A nanobody against an archaeal Roadblock/LAMTOR2 domain protein

Our target is a Roadblock/LAMTOR2 domain-containing protein from unclassified Euryarchaeota, with this sequence: MAEYLAIEEILDEIRSVPSVYEATVVSRSGMHIAGDAPRGVHLETFVAMSAILLGAAETATAELKDKLLHVSIDLTRSKMVLVSAGSRALLVVTASNEIGTQELAEKTKVFAAKIAEKI

Our binder is a nanobody of 125 residues, which starts out as: QVQLVESGGGSVQAGGSLRLSCAASGRTSSIKAIAWFRQAPGKERENVAVITYKDNTGYYAESVKGRFTISRDNAKNTVYLQMNSLKPEDTAVYYCAARTAVYYNSNRRRLYDYWGQGTQVTVSS

The predicted pose of the binder on its target:
Amino acid sequence: MAEYLAIEEILDEIRSVPSVYEATVVSRSGMHIAGDAPRGVHLETFVAMSAILLGAAETATAELKDKLLHVSIDLTRSKMVLVSAGSRALLVVTASNEIGTQELAEKTKVFAAKIAEKI
Amino acid sequence: QVQLVESGGGSVQAGGSLRLSCAASGRTSSIKAIAWFRQAPGKERENVAVITYKDNTGYYAESVKGRFTISRDNAKNTVYLQMNSLKPEDTAVYYCAARTAVYYNSNRRRLYDYWGQGTQVTVSS
Repeated sequence: MAEYLAIEEILDEIRSVPSVYEATVVSRSGMHIAGDAPRGVHLETFVAMSAILLGAAETATAELKDKLLHVSIDLTRSKMVLVSAGSRALLVVTASNEIGTQELAEKTKVFAAKIAEKI
Repeated sequence: QVQLVESGGGSVQAGGSLRLSCAASGRTSSIKAIAWFRQAPGKERENVAVITYKDNTGYYAESVKGRFTISRDNAKNTVYLQMNSLKPEDTAVYYCAARTAVYYNSNRRRLYDYWGQGTQVTVSS
């Protein structure tokens, strides 16, 4: 319970970034930990598919002898970034296109590291 | 309950300045952040600035960075938006909104629970 409240405080910081729409903390098993899914999607499907997306990227790049930084997804009016939050979780952030992908990814990585410390 | 009242809107020529105020009353100890949003005719409402009550840190949309400053006077329970170097595209109705300590669940809730009535800002060329 204390960890959940600490994670919600971190999510409040992410939500204060003006371009950010939603932020979701997802377990590596595809379960919801904290935060909201984007409007109009089913939470359980969104979190399950997000975990699969990041895991697939990690698996696909595992033999490259390089470090996966993030996965980004460009949509017509928004973007998403998925970042590892340690060995047990990931952070998914949806934002408007007004924030650049590099800036969003860098901010998401900082918040994901904070979340990893609380899990 | 939180009530928010905006003031300070008006008309100004391009390059000018305005200062908006958002006076909060009621259960103000529950406020986590105050945001300024704006909505121009025919456009989606957009979040332009946020101030967090934890540490009074200001966050800004890229379109207003360097021109707008959000600040807070705790003694008066008032948040300000100082708007400098105004442009015609800043013309909009400006709203302040409060984020409170809300527990989110699978049912979607608005991130900002309380809203003012809005104040018109008009910037002419």

The site centres on a target helix bearing Glu9, Asp12, Glu13, Arg15 and Ser16, followed by a loop with Val17 and Pro18. Around it lie a strand with Tyr21 and Glu22, loops with Asp36, Arg39 and Glu98, and another helix with Glu103, Lys107 and Phe111. Numbering runs sequentially along each chain, without an antibody scheme.

All the structures and outcomes here are computational predictions, untested by experiment. Each mutant is made from, and compared with, the best design so far, which we call the template. Mutations are always in the binder.

With Arg99→Gly in place, predicted binding falls. In the template, this CDR3 arginine forms a salt bridge with the target's Asp12 and hydrogen bonds to the Asp12 backbone and to Ser16. Glycine has no side chain to do any of that, which probably explains why the mutant finds no reliable pose.

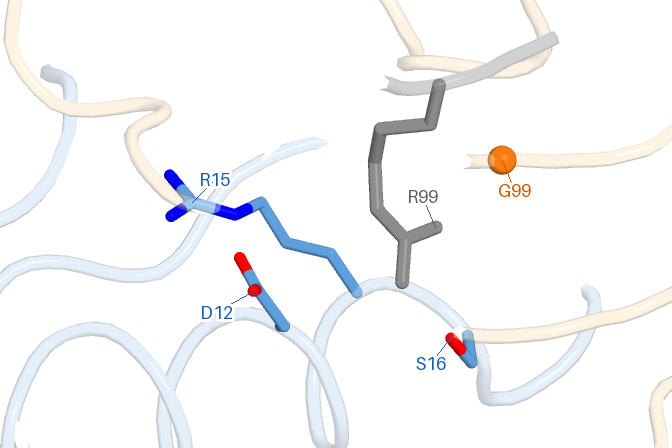
Arg99→Gly beside target Asp12, Arg15 and Ser16, with the old side chain gray, the new one orange and target residues blue. The close-ups each come from a single predicted structure, whose polar contacts are dashed; the text follows the consensus of the predictions, so the two can differ.

Our calculations indicate that Arg108→Trp disfavors complex formation. This CDR3 arginine sits near the target's Arg39, so removing its charge might have relieved a repulsion. Yet the mutant cannot be placed with confidence. Perhaps the bulky ring fits poorly, but the contacts do not tell us.

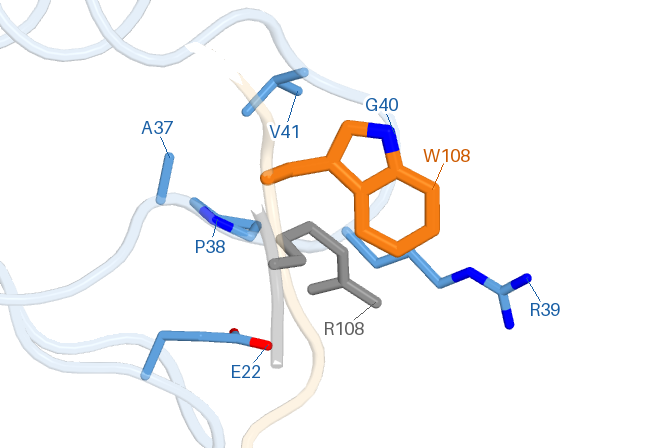
Arg108→Trp near target Glu22, Pro38 and Arg39.

Following Arg99→His, the binder is expected to hold the target less tightly. No dependable pose emerges. Histidine can form hydrogen bonds, but it is shorter and mostly uncharged, so it likely cannot reproduce arginine's grip on target Asp12 and Ser16.

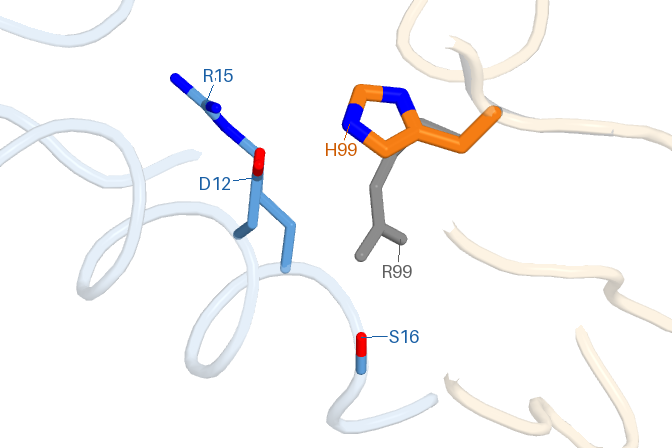
Arg99→His laid onto the template's pose, with target Asp12, Arg15 and Ser16.

Carrying Tyr59→Phe, the binder is predicted to bind worse than the template. This CDR2 tyrosine rests against target Ser16, Val17 and Pro18. Phenylalanine keeps the ring, yet the docking becomes uncertain. That suggests the hydroxyl matters, although the template's contacts show no partner for it.

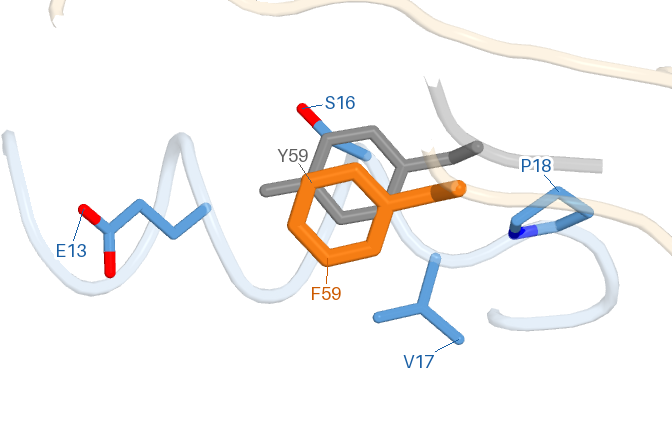
Tyr59→Phe near target Glu13, Ser16, Val17 and Pro18.

The Arg99→Ser mutant binds less strongly than the template in our predictions, and has no well-defined pose. A small hydroxyl presumably offers neither the reach nor the charge to pair with target Asp12.

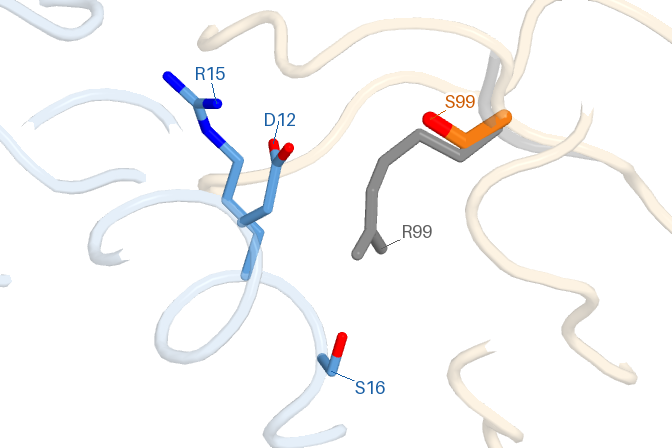
Arg99→Ser laid onto the template's pose, with target Asp12, Arg15 and Ser16.

With Ser106→Ala in place, computed binding stays about level. Neither side chain at this CDR3 position makes lasting contact with the target, so the hydroxyl seems dispensable. We keep the serine.

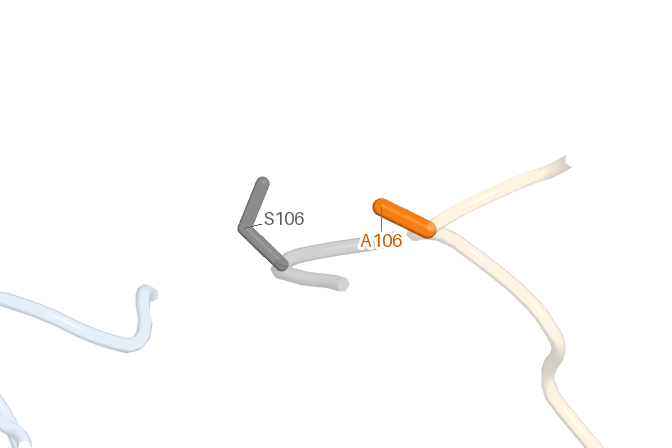
Ser106→Ala, with the template laid onto the mutant's pose and no target residue close enough to draw.

The calculations indicate that Tyr112→Ala works against complex formation. This CDR3 tyrosine only grazes the target's Arg15, yet without it the pose is in doubt. So light a contact hardly explains the loss; the ring may help support the loop itself.

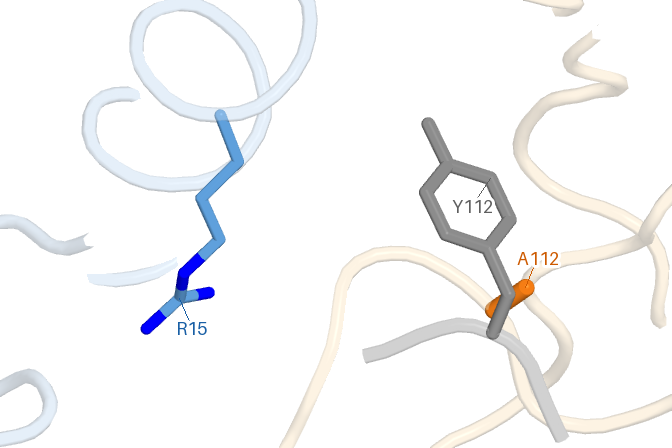
Tyr112→Ala laid onto the template's pose, with target Arg15.

Following Ile34→Met, we expect the binder to hold the target about as tightly as the template does. This exchanges one hydrophobic CDR1 residue for another, and neither engages the target consistently. The isoleucine stays.

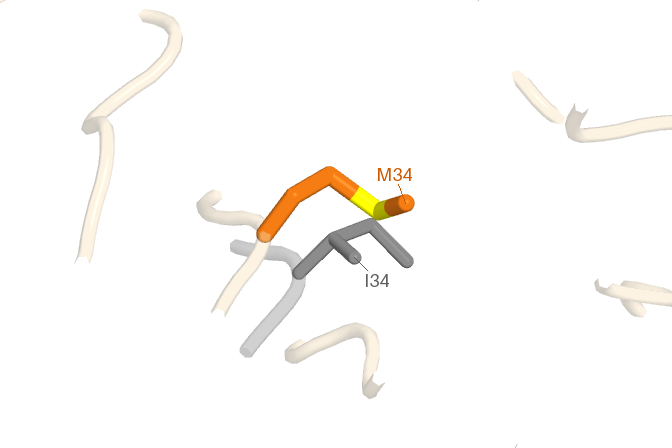
Ile34→Met, with no target residue close enough to draw.

Carrying Arg110→Ile, the binder is predicted to bind better than the template. The CDR3 arginine had no stable partner, whereas isoleucine packs against the target's Arg15. An arginine has a hydrocarbon stem, and a nonpolar neighbor can plausibly lie along it without charge repulsion.

The pose also shifts. The binder's Thr52 now hydrogen bonds to and packs against target Glu13, while its Asp55 comes near that same negative charge. Binder Tyr59 lets go of target Pro18, and binder Leu111 of target Arg15. This mutant becomes the template.

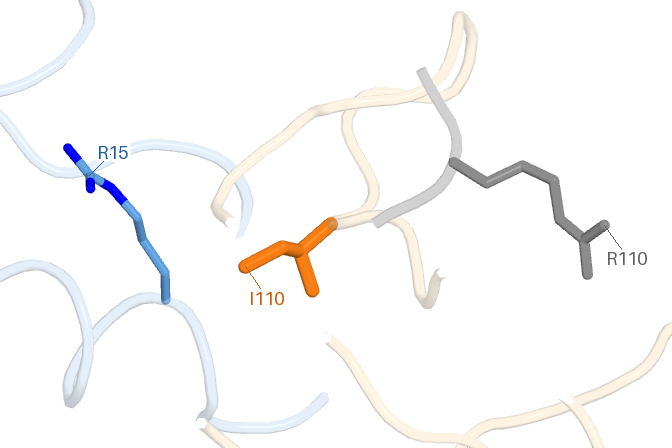
Arg110→Ile beside target Arg15, with the previous template laid onto the new pose.

The Thr57→Asn mutant is computed to bind more strongly than this template. In CDR2, threonine only brushes the target's Glu13, while asparagine hydrogen bonds to it. The longer side chain likely brings its amide within reach of the carboxylate. Although binder Lys54 loses its packing against target Glu9, we carry Asn57 forward alongside Ile110.

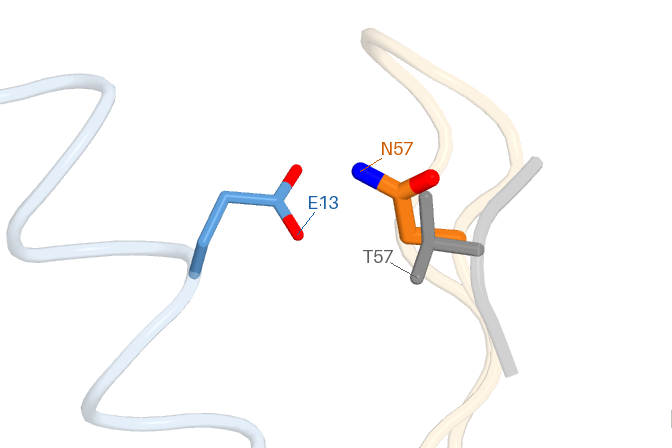
Thr57→Asn beside target Glu13.

With Arg108→Lys in place, predicted binding falls sharply. In the current template, Arg108 lies against target Tyr21 and forms a salt bridge with Glu22. Lysine keeps the charge, but no trustworthy pose remains. The position seems to need arginine's reach and flat guanidinium group, which suit both an aromatic ring and a carboxylate.

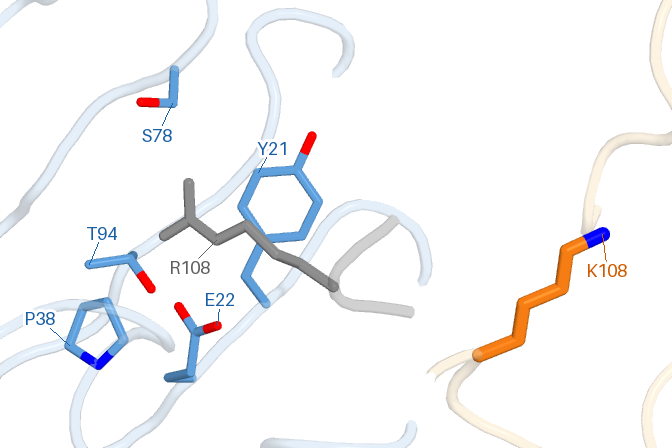
Arg108→Lys laid onto the template's pose, with target Tyr21, Glu22 and Pro38.

Our calculations indicate that Val102→Asp disfavors the complex. This CDR3 valine packs against the target's Arg15. You might imagine aspartate forming a salt bridge there, but it settles on no target partner. The pose moves, and binder Tyr103 picks up target Arg15 and Asp36, while binder Thr52 loses target Glu13. Nonpolar packing apparently serves this position better than an opposite charge.

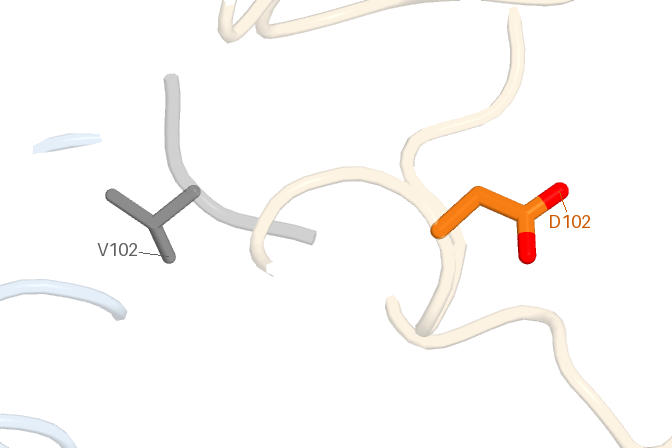
Val102→Asp, with the template laid onto the mutant's pose and no target residue close enough to draw.

Following Ile110→Arg, which restores the original residue while keeping Asn57, the binder is expected to bind less tightly. The packing of position 110 against target Arg15 disappears and the pose shifts. Binder Leu111 returns to Arg15 and binder Tyr104 meets target Glu8. However, binder Val102 leaves Arg15, and binder Tyr104 and Arg108 lose their contacts with target Tyr21. Isoleucine thus appears to help seat the whole loop.

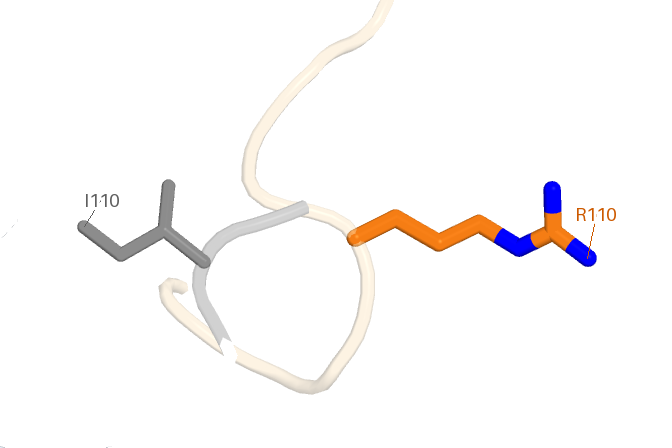
Ile110→Arg, with the template laid onto the mutant's pose and no target residue close enough to draw.

Carrying Ile110→Val, the binder is predicted to bind far worse than the template. Valine is just one carbon smaller, but it fails to keep contact with target Arg15. Binder Val102 also loses Arg15, binder Tyr104 loses its hydrogen bond to the target's Tyr21 backbone, and binder Tyr59 comes off target Phe111. Length seems to matter as well as hydrophobicity, though the contacts leave unclear why valine costs more than arginine.

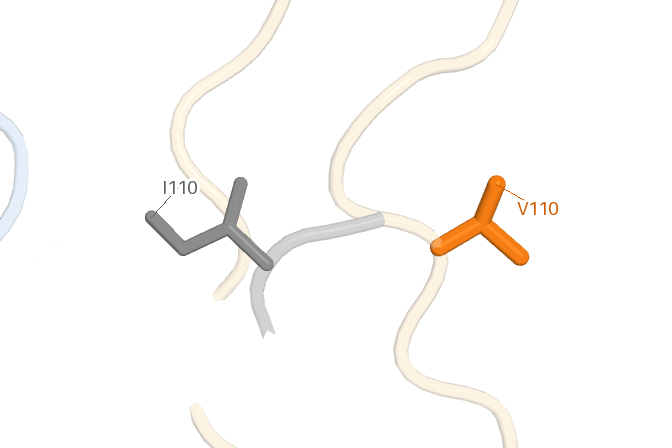
Ile110→Val, with the template laid onto the mutant's pose and no target residue close enough to draw.

The Arg99→Asn mutant binds much less strongly than the template in our predictions. Arg99 still bridges to target Asp12 and hydrogen bonds to Ser16, and with asparagine the binder has no convincing placement. Like glycine, histidine and serine, it lacks the long, positively charged side chain this spot appears to require.

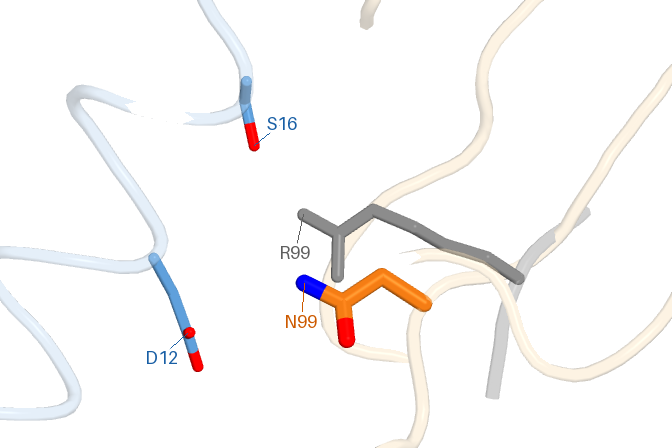
Arg99→Asn beside target Asp12 and Ser16.

With Asp55→Tyr in place, predicted binding rises. The CDR2 aspartate sat close to the like charge of target Glu13. Tyrosine hydrogen bonds to target Glu9 and packs against both Glu9 and Glu13, so it probably helps by removing a repulsion and adding contact together. Binder Lys54 regains its packing on Glu9, while binder Tyr104 gives up its hydrogen bond to the target's Tyr21 backbone. We keep this mutation.

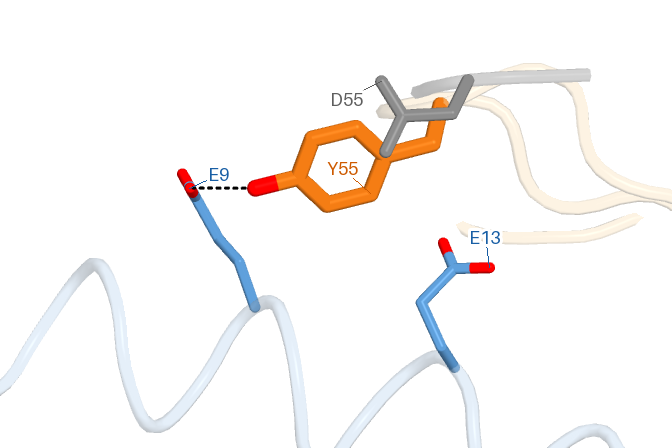
Asp55→Tyr beside target Glu9 and Glu13.

The best design overall is therefore Asp55→Tyr + Thr57→Asn + Arg110→Ile. It is predicted to bind far better than the starting nanobody, with a confidently modelled interface, and its sequence is: QVQLVESGGGSVQAGGSLRLSCAASGRTSSIKAIAWFRQAPGKERENVAVITYKYNNGYYAESVKGRFTISRDNAKNTVYLQMNSLKPEDTAVYYCAARTAVYYNSNRRILYDYWGQGTQVTVSS

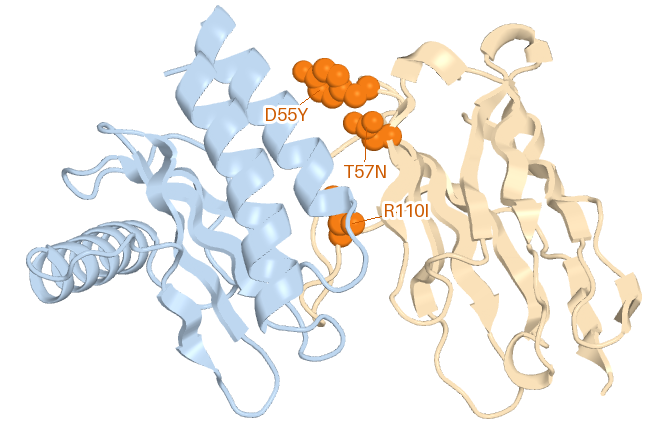
The final complex, with the target pale blue, the binder pale orange and the side chains that differ from the start as orange spheres.

So what does this target want from a binder? Along its acidic helix, the predictions favor arginine at binder position 99 for Asp12 and Ser16, and hydrogen bond donors facing Glu9 and Glu13, namely Tyr55 and Asn57. In the final model, binder Thr52 and Tyr59 also hydrogen bond to Glu13, and Lys54 pairs with Glu9. Against the target's Arg15, the predictions favor nonpolar side chains, with valine at binder position 102 and isoleucine at 110.

Beside target Tyr21 and Glu22, they favor arginine at binder position 108. Binder Arg109 also lies on Tyr21 and pairs with target Glu98, while framework Lys65 pairs with target Glu103, though neither was varied.

The predictions argue against aspartate at binder positions 55 and 102, arginine at 110, and trimming Tyr59 or Tyr112. Positions 34 and 106 tolerate the mild changes tried, but at the interface even lysine for Arg108 or valine for Ile110 carries a large predicted cost.